Interviewer: What surface of the target does the binder cover?

Designer: A patch of helices and loops, mixing acidic, polar and hydrophobic side chains, on a chemotaxis phosphatase CheX-like domain-containing protein from unclassified Deltaproteobacteria. All structures and binding effects here are computed, and none is measured.

Interviewer: The target sequence, possibly one domain of the protein, is: MKTKIEKALEEATISTFEDICFMYPVPELKDIQKNLKLEAAAEVKYRGEFTGKLLIETRGGLFSAIAANILSNDSPGSRQKKDALGEIANIICGNIVPYLGLGGRGYKIESPKSLNKDELLKQKSQAKPLAKVTLNFNQGRVDVKFFVDDNSAAKEKKG

The starting design, a 64-residue minibinder, is: SAINERILMNLREFLEVAGDLYYAIEYLERVLRKQKEKFGDAPEKQELYRQIEEMIADVEKKLQ

Predicted complex (target, then binder):
Amino acid sequence: MKTKIEKALEEATISTFEDICFMYPVPELKDIQKNLKLEAAAEVKYRGEFTGKLLIETRGGLFSAIAANILSNDSPGSRQKKDALGEIANIICGNIVPYLGLGGRGYKIESPKSLNKDELLKQKSQAKPLAKVTLNFNQGRVDVKFFVDDNSAAKEKKG
Amino acid sequence: SAINERILMNLREFLEVAGDLYYAIEYLERVLRKQKEKFGDAPEKQELYRQIEEMIADVEKKLQ
């Protein structure tokens, strides 16, 4: 059973891809999804009553497809692809922090940071995400993970 | 309309790899429904709606 915040993350992720990128999740297509390499990732940190981050990982051709759709450019440059992925991550994060309590007041969302493969691999040994979503597209796959720092939840509830 | 052409391109690519025709119809209907929910009777969307409806009809013929 999905938690309230996990349902919210799923809805926010779907809506962002549909409304901003006009990309619509496919039903699981087993053969297509099996051969997807990690392409790019971005991280968005937030702080306030709780601290933590959102991690977005793209696989297959999704990194390129996001930028191509947003910019109407079939061959986006590396910076354009990174900026597009970061913007998507920023929008999703902004839609999720209100679910941490008190309507999200007092939260700051930091600028997105692109992650290379080494940085992402270090993240895989980290704590379990509070919420996780996988969406499939015929261009690729996205995984979105939302984390709350362990000690922030106990300290930040009183602020 | 550039985004409409990208939507249509993605739908055509999906249909080339979709093995389950019932899933293909369900997916096309979802895209059509979501577009209509967001944009309604917008003039710039009418051709997109028509082409998606044509794709649905074409897949339905394959089920006969």

What does K to Y at position 38, in the binder's second helix, do?

Designer: It is predicted to weaken binding. Neither the start nor this variant docks reliably, so no contact explains why. The starting design remains the current lead.

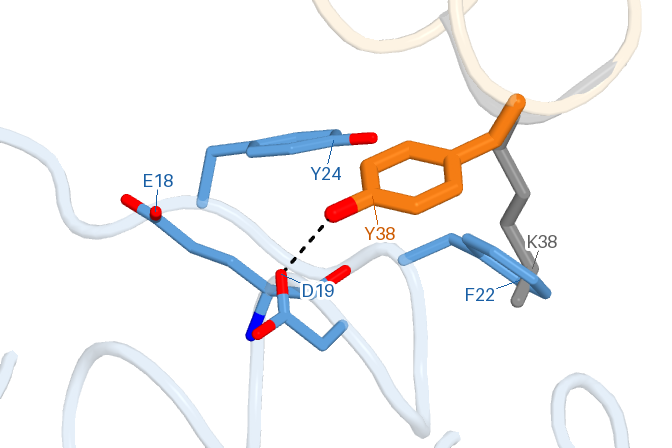
K to Y at position 38 near target E18, D19, F22 and Y24, with the old binder overlaid on the new pose, the old side chain gray, the new one orange and target residues blue. The close-ups each come from a single predicted structure, whose polar contacts are dashed; some don't hold up in repeat predictions, and the text doesn't count them.

Interviewer: And K to R at position 38?

Designer: Predicted affinity falls. Arginine preserves the positive charge, but the binder's placement stays uncertain and offers no explanation.

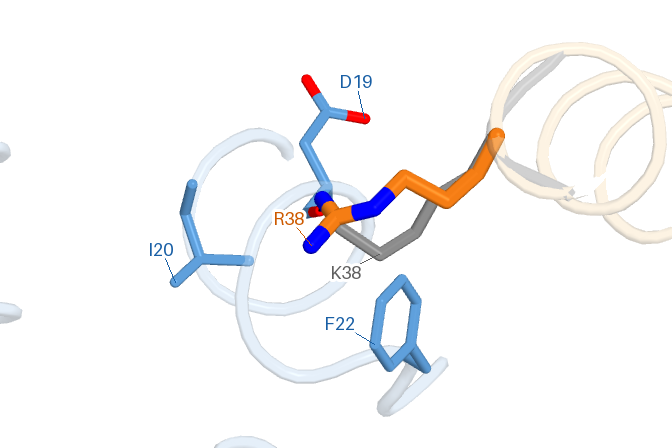
K to R at position 38 near target D19, I20 and F22, with the old binder overlaid on the new pose.

Interviewer: What about Q to A at position 35 with K to N at position 38?

Designer: That variant is expected to be a weaker binder. Both second-helix side chains get shorter, but there is no dependable pose, and neither substitution can be singled out.

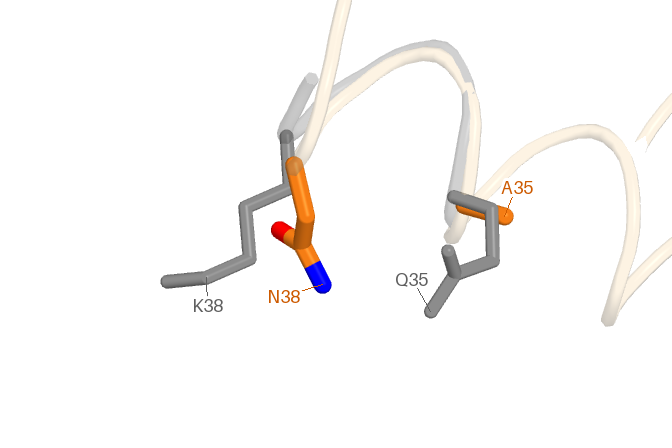
Q to A at position 35 and K to N at position 38, with the old binder overlaid on the new pose and no target residue close enough to draw.

Interviewer: R to H at position 6, in the first helix, with Q to S at position 35?

Designer: The pair is predicted to weaken binding. Histidine is shorter than arginine and mostly uncharged, but with the docking unresolved I can't point to a lost contact.

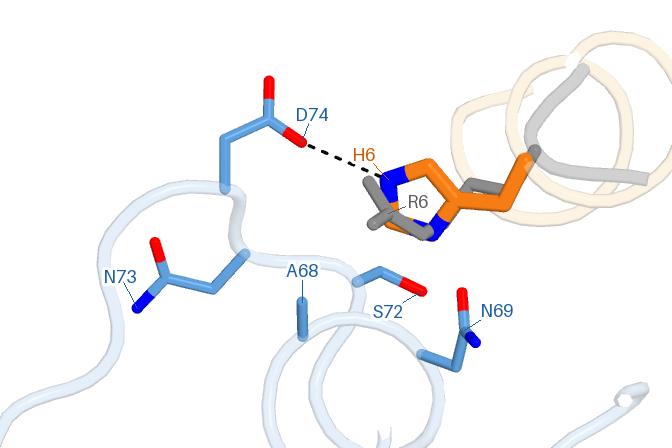
R to H at position 6 near target A68, N69, S72, N73 and D74.

Interviewer: How does K to A at position 34 fare?

Designer: Predicted affinity drops. The second helix gives up a long, charged side chain, though again there is no trustworthy interface to interpret.

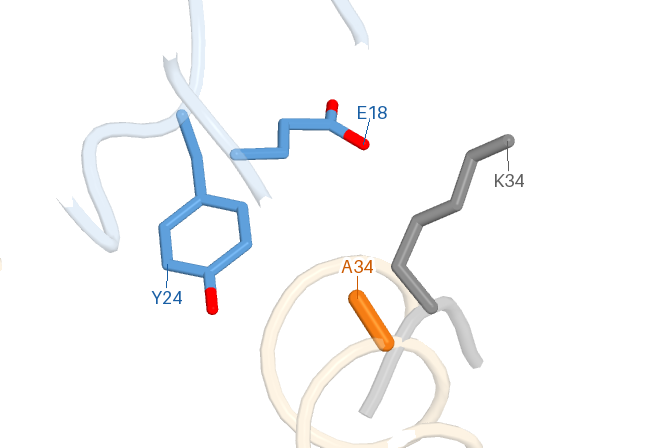
K to A at position 34 near target E18 and Y24.

Interviewer: Take R to N at position 6 with N to S at position 10.

Designer: Predicted affinity is about unchanged. A pose does emerge: binder N6 hydrogen bonds to target N69, and binder S10 bonds to target N138, including through the backbone. That brings no clear advantage, so the start stays the current lead.

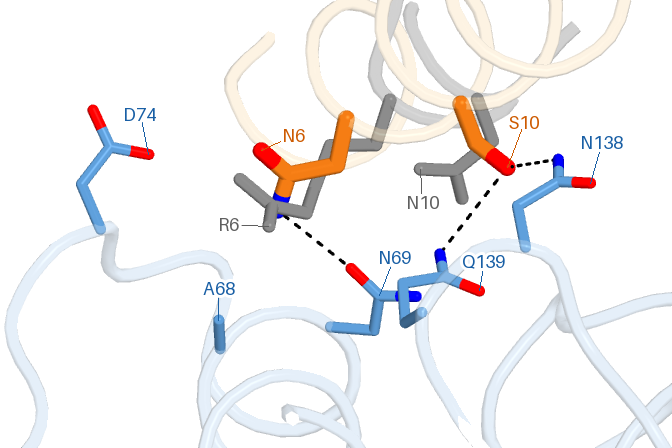
R to N at position 6 and N to S at position 10 near target A68, N69, D74, N138 and Q139.

Interviewer: And R to K at position 6?

Designer: This is expected to be a weaker binder. Lysine keeps the charge without arginine's broad hydrogen-bonding tip, which might matter, but neither design is placed well enough to tell.

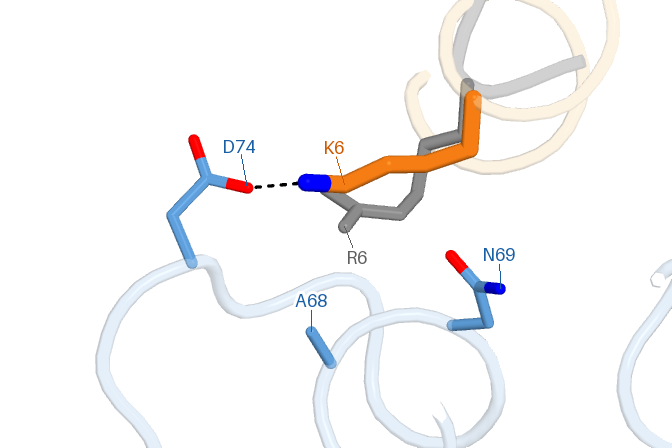
R to K at position 6 near target A68, N69 and D74.

Interviewer: What about M to R at position 9 with R to E at position 12, both in the first helix?

Designer: Predicted affinity rises sharply. The binder now takes a defined position, with its R9 forming a salt bridge to target D74, while its E12 makes no lasting contact. Pairing a positive charge with that acidic loop residue plausibly anchors the helix, although neither substitution is tested alone. Both carry forward in the new current lead.

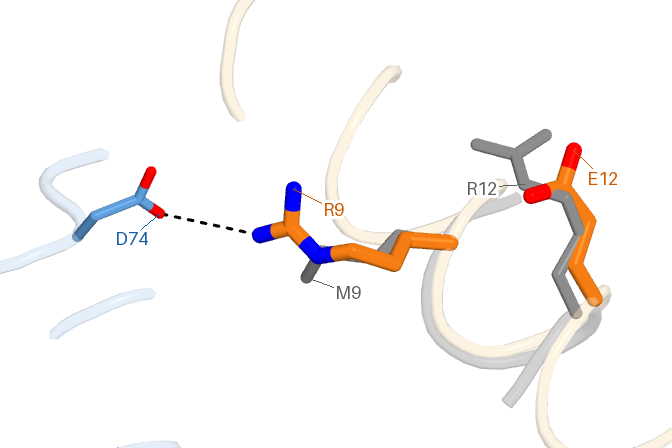
M to R at position 9 and R to E at position 12, with target D74.

Interviewer: On that lead, N to L at position 10 with Y to Q at position 27?

Designer: They are predicted to weaken binding greatly. In the current lead, binder N10 hydrogen bonds to target N138 and Q139. Binder Y27, in the second helix, bonds to the backbone of target Y24 and rests against Y24 and V26. The variant removes a polar side chain from one spot and a ring from the other, and no longer docks reliably. Either could be responsible.

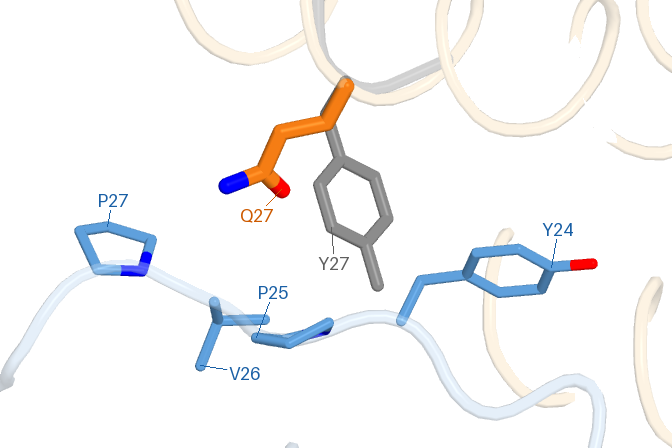
Y to Q at position 27 near target Y24, P25, V26 and P27, with the variant overlaid on the earlier design's pose.

Interviewer: And R to N at position 6, on its own?

Designer: Predicted affinity falls steeply. Binder R6 lies against target A68 and N69, hydrogen bonds to N69 and forms a salt bridge with D74. Asparagine keeps only the hydrogen bond, and binder F14 also loses its contact with target V26. That one bond seems unable to replace arginine's reach and charge.

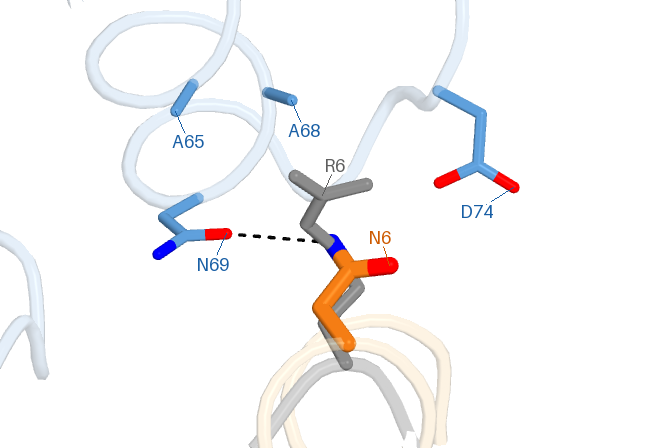
R to N at position 6 near target A65, A68, N69 and D74.

Interviewer: What does I to T at position 7 do?

Designer: The variant is expected to be a much weaker binder. Isoleucine in the first helix sits against target F22, and with threonine the pose becomes uncertain. A smaller, more polar side chain probably covers that ring poorly.

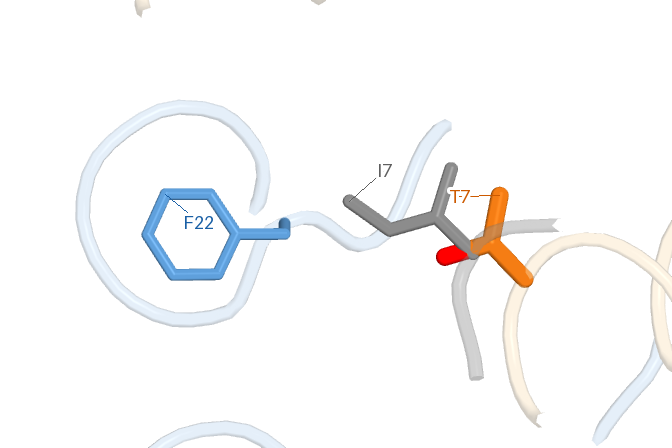
I to T at position 7 beside target F22.

Interviewer: E to L at position 13, further along that helix?

Designer: It is predicted to weaken binding substantially. The glutamate only grazes target N138, yet with leucine the binder has no settled placement. So slight a contact doesn't explain so large an effect.

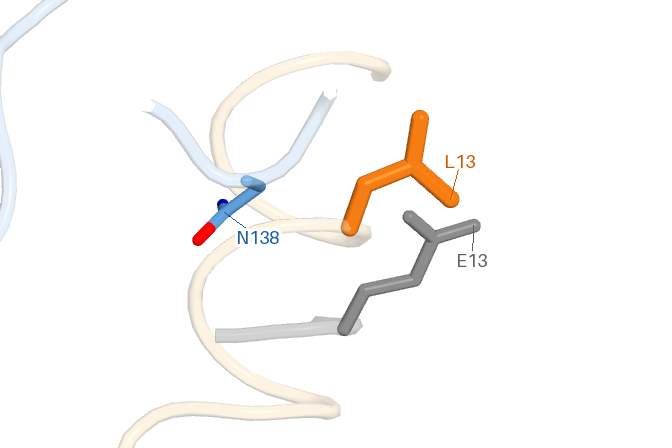
E to L at position 13 beside target N138.

Interviewer: How about N to Q at position 10?

Designer: Predicted affinity holds about level. Glutamine keeps the backbone hydrogen bond to target N138, leans against that residue, and trades the bond to target Q139 for one to the backbone of target Y24. The longer amide apparently finds comparable partners. The current lead keeps asparagine.

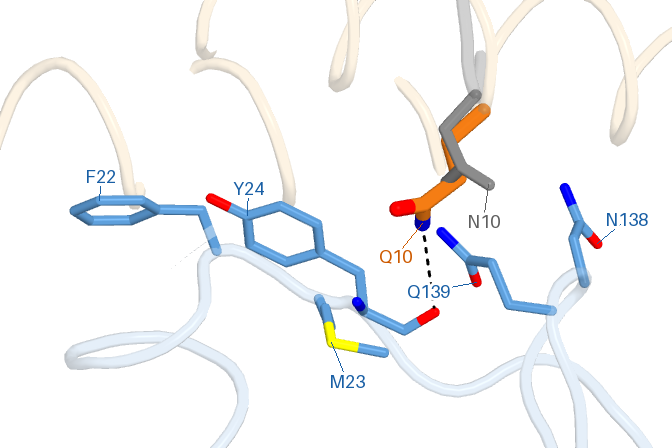
N to Q at position 10 near target F22, M23, Y24, N138 and Q139.

Interviewer: And R to A at position 6?

Designer: A much weaker binder is expected. A methyl group can supply neither the hydrogen bond to target N69 nor the salt bridge to D74, which likely explains why the docking becomes unreliable.

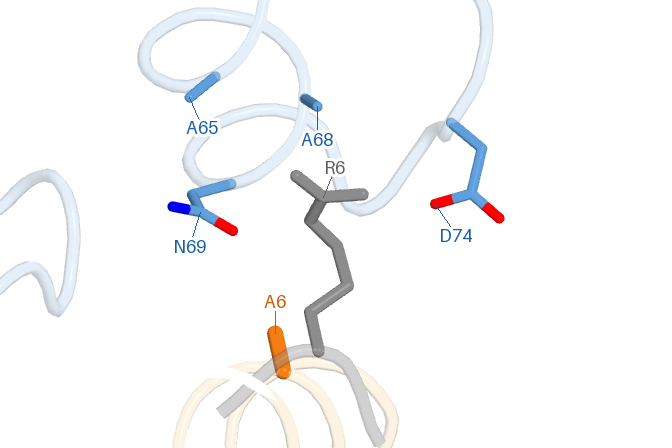
R to A at position 6 near target A65, A68, N69 and D74.

Interviewer: What about E to K at position 37, in the second helix?

Designer: It is predicted to strengthen binding and joins the current lead. Neither side chain touches the target consistently, so direct contacts don't explain it. The charge reversal might suit this patch's acidic residues, but that is conjecture. The new lead's modelled contacts also differ elsewhere: binder N10 now hydrogen bonds to target N69 and the backbone of F22, and binder Y27 to target E18.

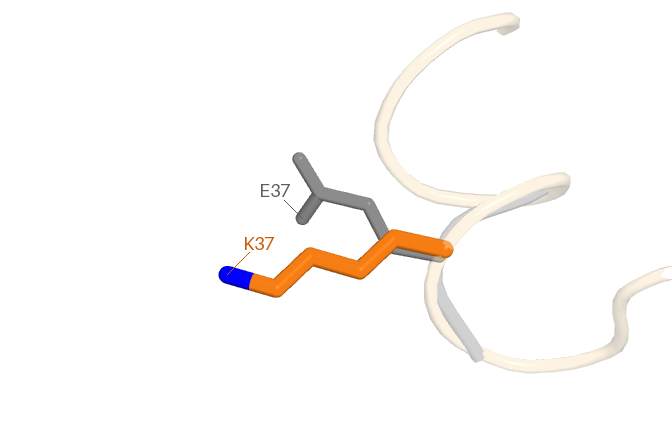
E to K at position 37, with the old binder overlaid on the new pose and no target residue close enough to draw.

Interviewer: V to I at position 17, in the first helix?

Designer: Predicted affinity falls. Valine touches target L29 and N138, while isoleucine touches V26 and N138. The extra carbon may fit less comfortably, but those contacts give no clear reason.

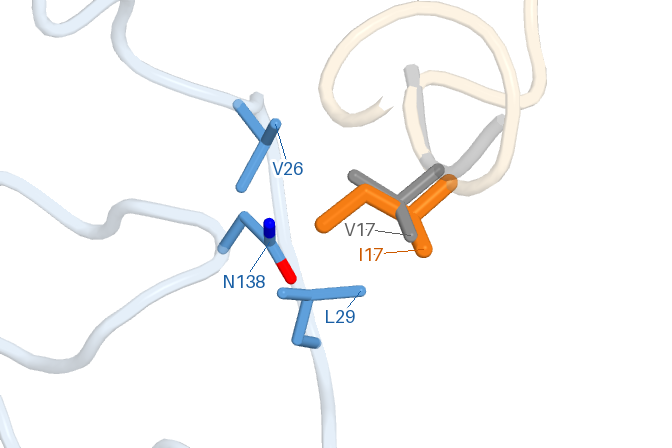
V to I at position 17 near target V26, L29 and N138.

Interviewer: And R to Y at position 6?

Designer: That is predicted to weaken binding severely. Tyrosine nestles against target M23, N69 and Q139 and hydrogen bonds to Q139, but the binder shifts. Both salt bridges to target D74, from binder positions 6 and 9, disappear, as do binder N10's bonds to target F22 and N69. New contacts, including binder N10 with target N138 and binder Y27 with target Y24 and V26, apparently can't compensate.

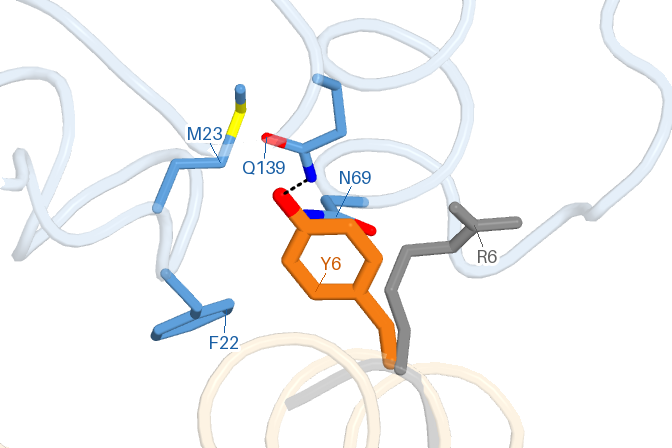
R to Y at position 6 near target F22, M23, N69 and Q139, with the old binder overlaid on the new pose.

Interviewer: What about N to S at position 10 with V to P at position 31?

Designer: Predicted affinity drops a long way. Serine bonds to target N138 instead of F22 and N69. Proline touches target Y24 as valine does, but may distort the second helix. The binder moves, bringing its I3 to target N69 and its K38 and F39 to target F22, while its R6 stops lying against target N69 and S72 and its R9 loses target D74. The blame can't be divided between the substitutions.

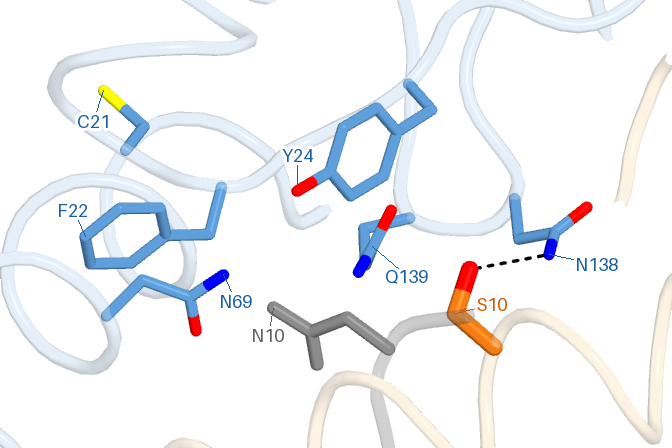
N to S at position 10 near target C21, F22, Y24, N69, N138 and Q139.

Interviewer: And Y to L at position 27?

Designer: This variant is expected to be a stronger binder. Tyrosine hydrogen bonds to target E18 and contacts E18, Y24 and P25. Leucine touches only Y24, and binder R30 no longer presses against target E18. Fewer contacts don't explain a gain, though a compact hydrophobic side chain may sit more easily against the Y24 ring. It becomes the current lead.

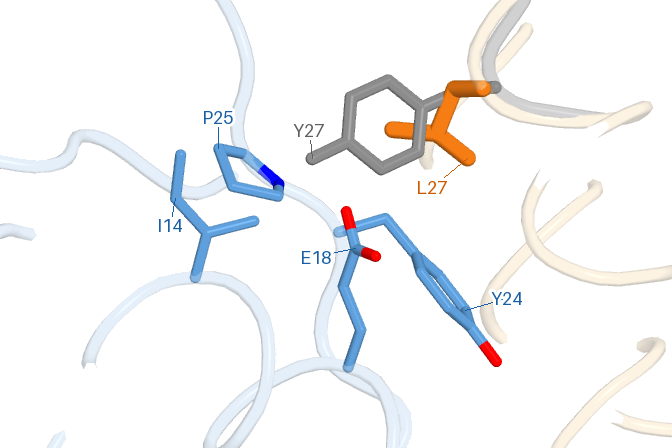
Y to L at position 27 near target I14, E18, Y24 and P25.

Interviewer: Which design comes out best overall?

Designer: That one, combining M to R at position 9, R to E at position 12, Y to L at position 27 and E to K at position 37. It has a confidently modelled interface and is expected to bind far more strongly than the start.

Its sequence is: SAINERILRNLEEFLEVAGDLYYAIELLERVLRKQKKKFGDAPEKQELYRQIEEMIADVEKKLQ

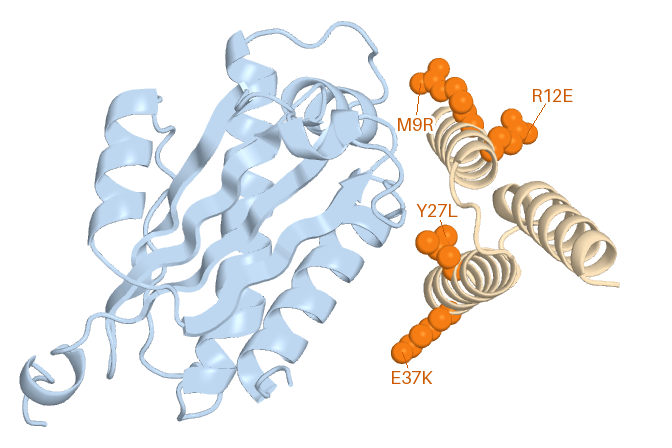
The final complex, with the target pale blue, the binder pale orange and side chains that differ from the start as orange spheres.

Interviewer: So what does this target want from a binder?

Designer: The predictions favor arginines at binder positions 6 and 9 facing target D74, with R6 also engaging target N69 and S72, and an amide at position 10 for hydrogen bonding. They favor hydrophobic cover for the target loop from F22 to P27: binder I3 and I7 on F22, binder L11, F14, L27 and V31 on Y24, and binder F14 and V17 on V26. Binder Y23 meets target P25 and P27, while binder R30 and K34 pair with target E18, and K34 with D19 too. Several of these positions are never varied, so their roles rest on the modelled structure alone.

Away from direct contact, the predictions prefer lysine to glutamate at position 37. They argue against replacing R6, and against threonine at 7, leucine at 13 or isoleucine at 17. Proline at 31 is suspect, though untested alone. Above all, they discourage trading the salt bridges to target D74 for new contacts elsewhere.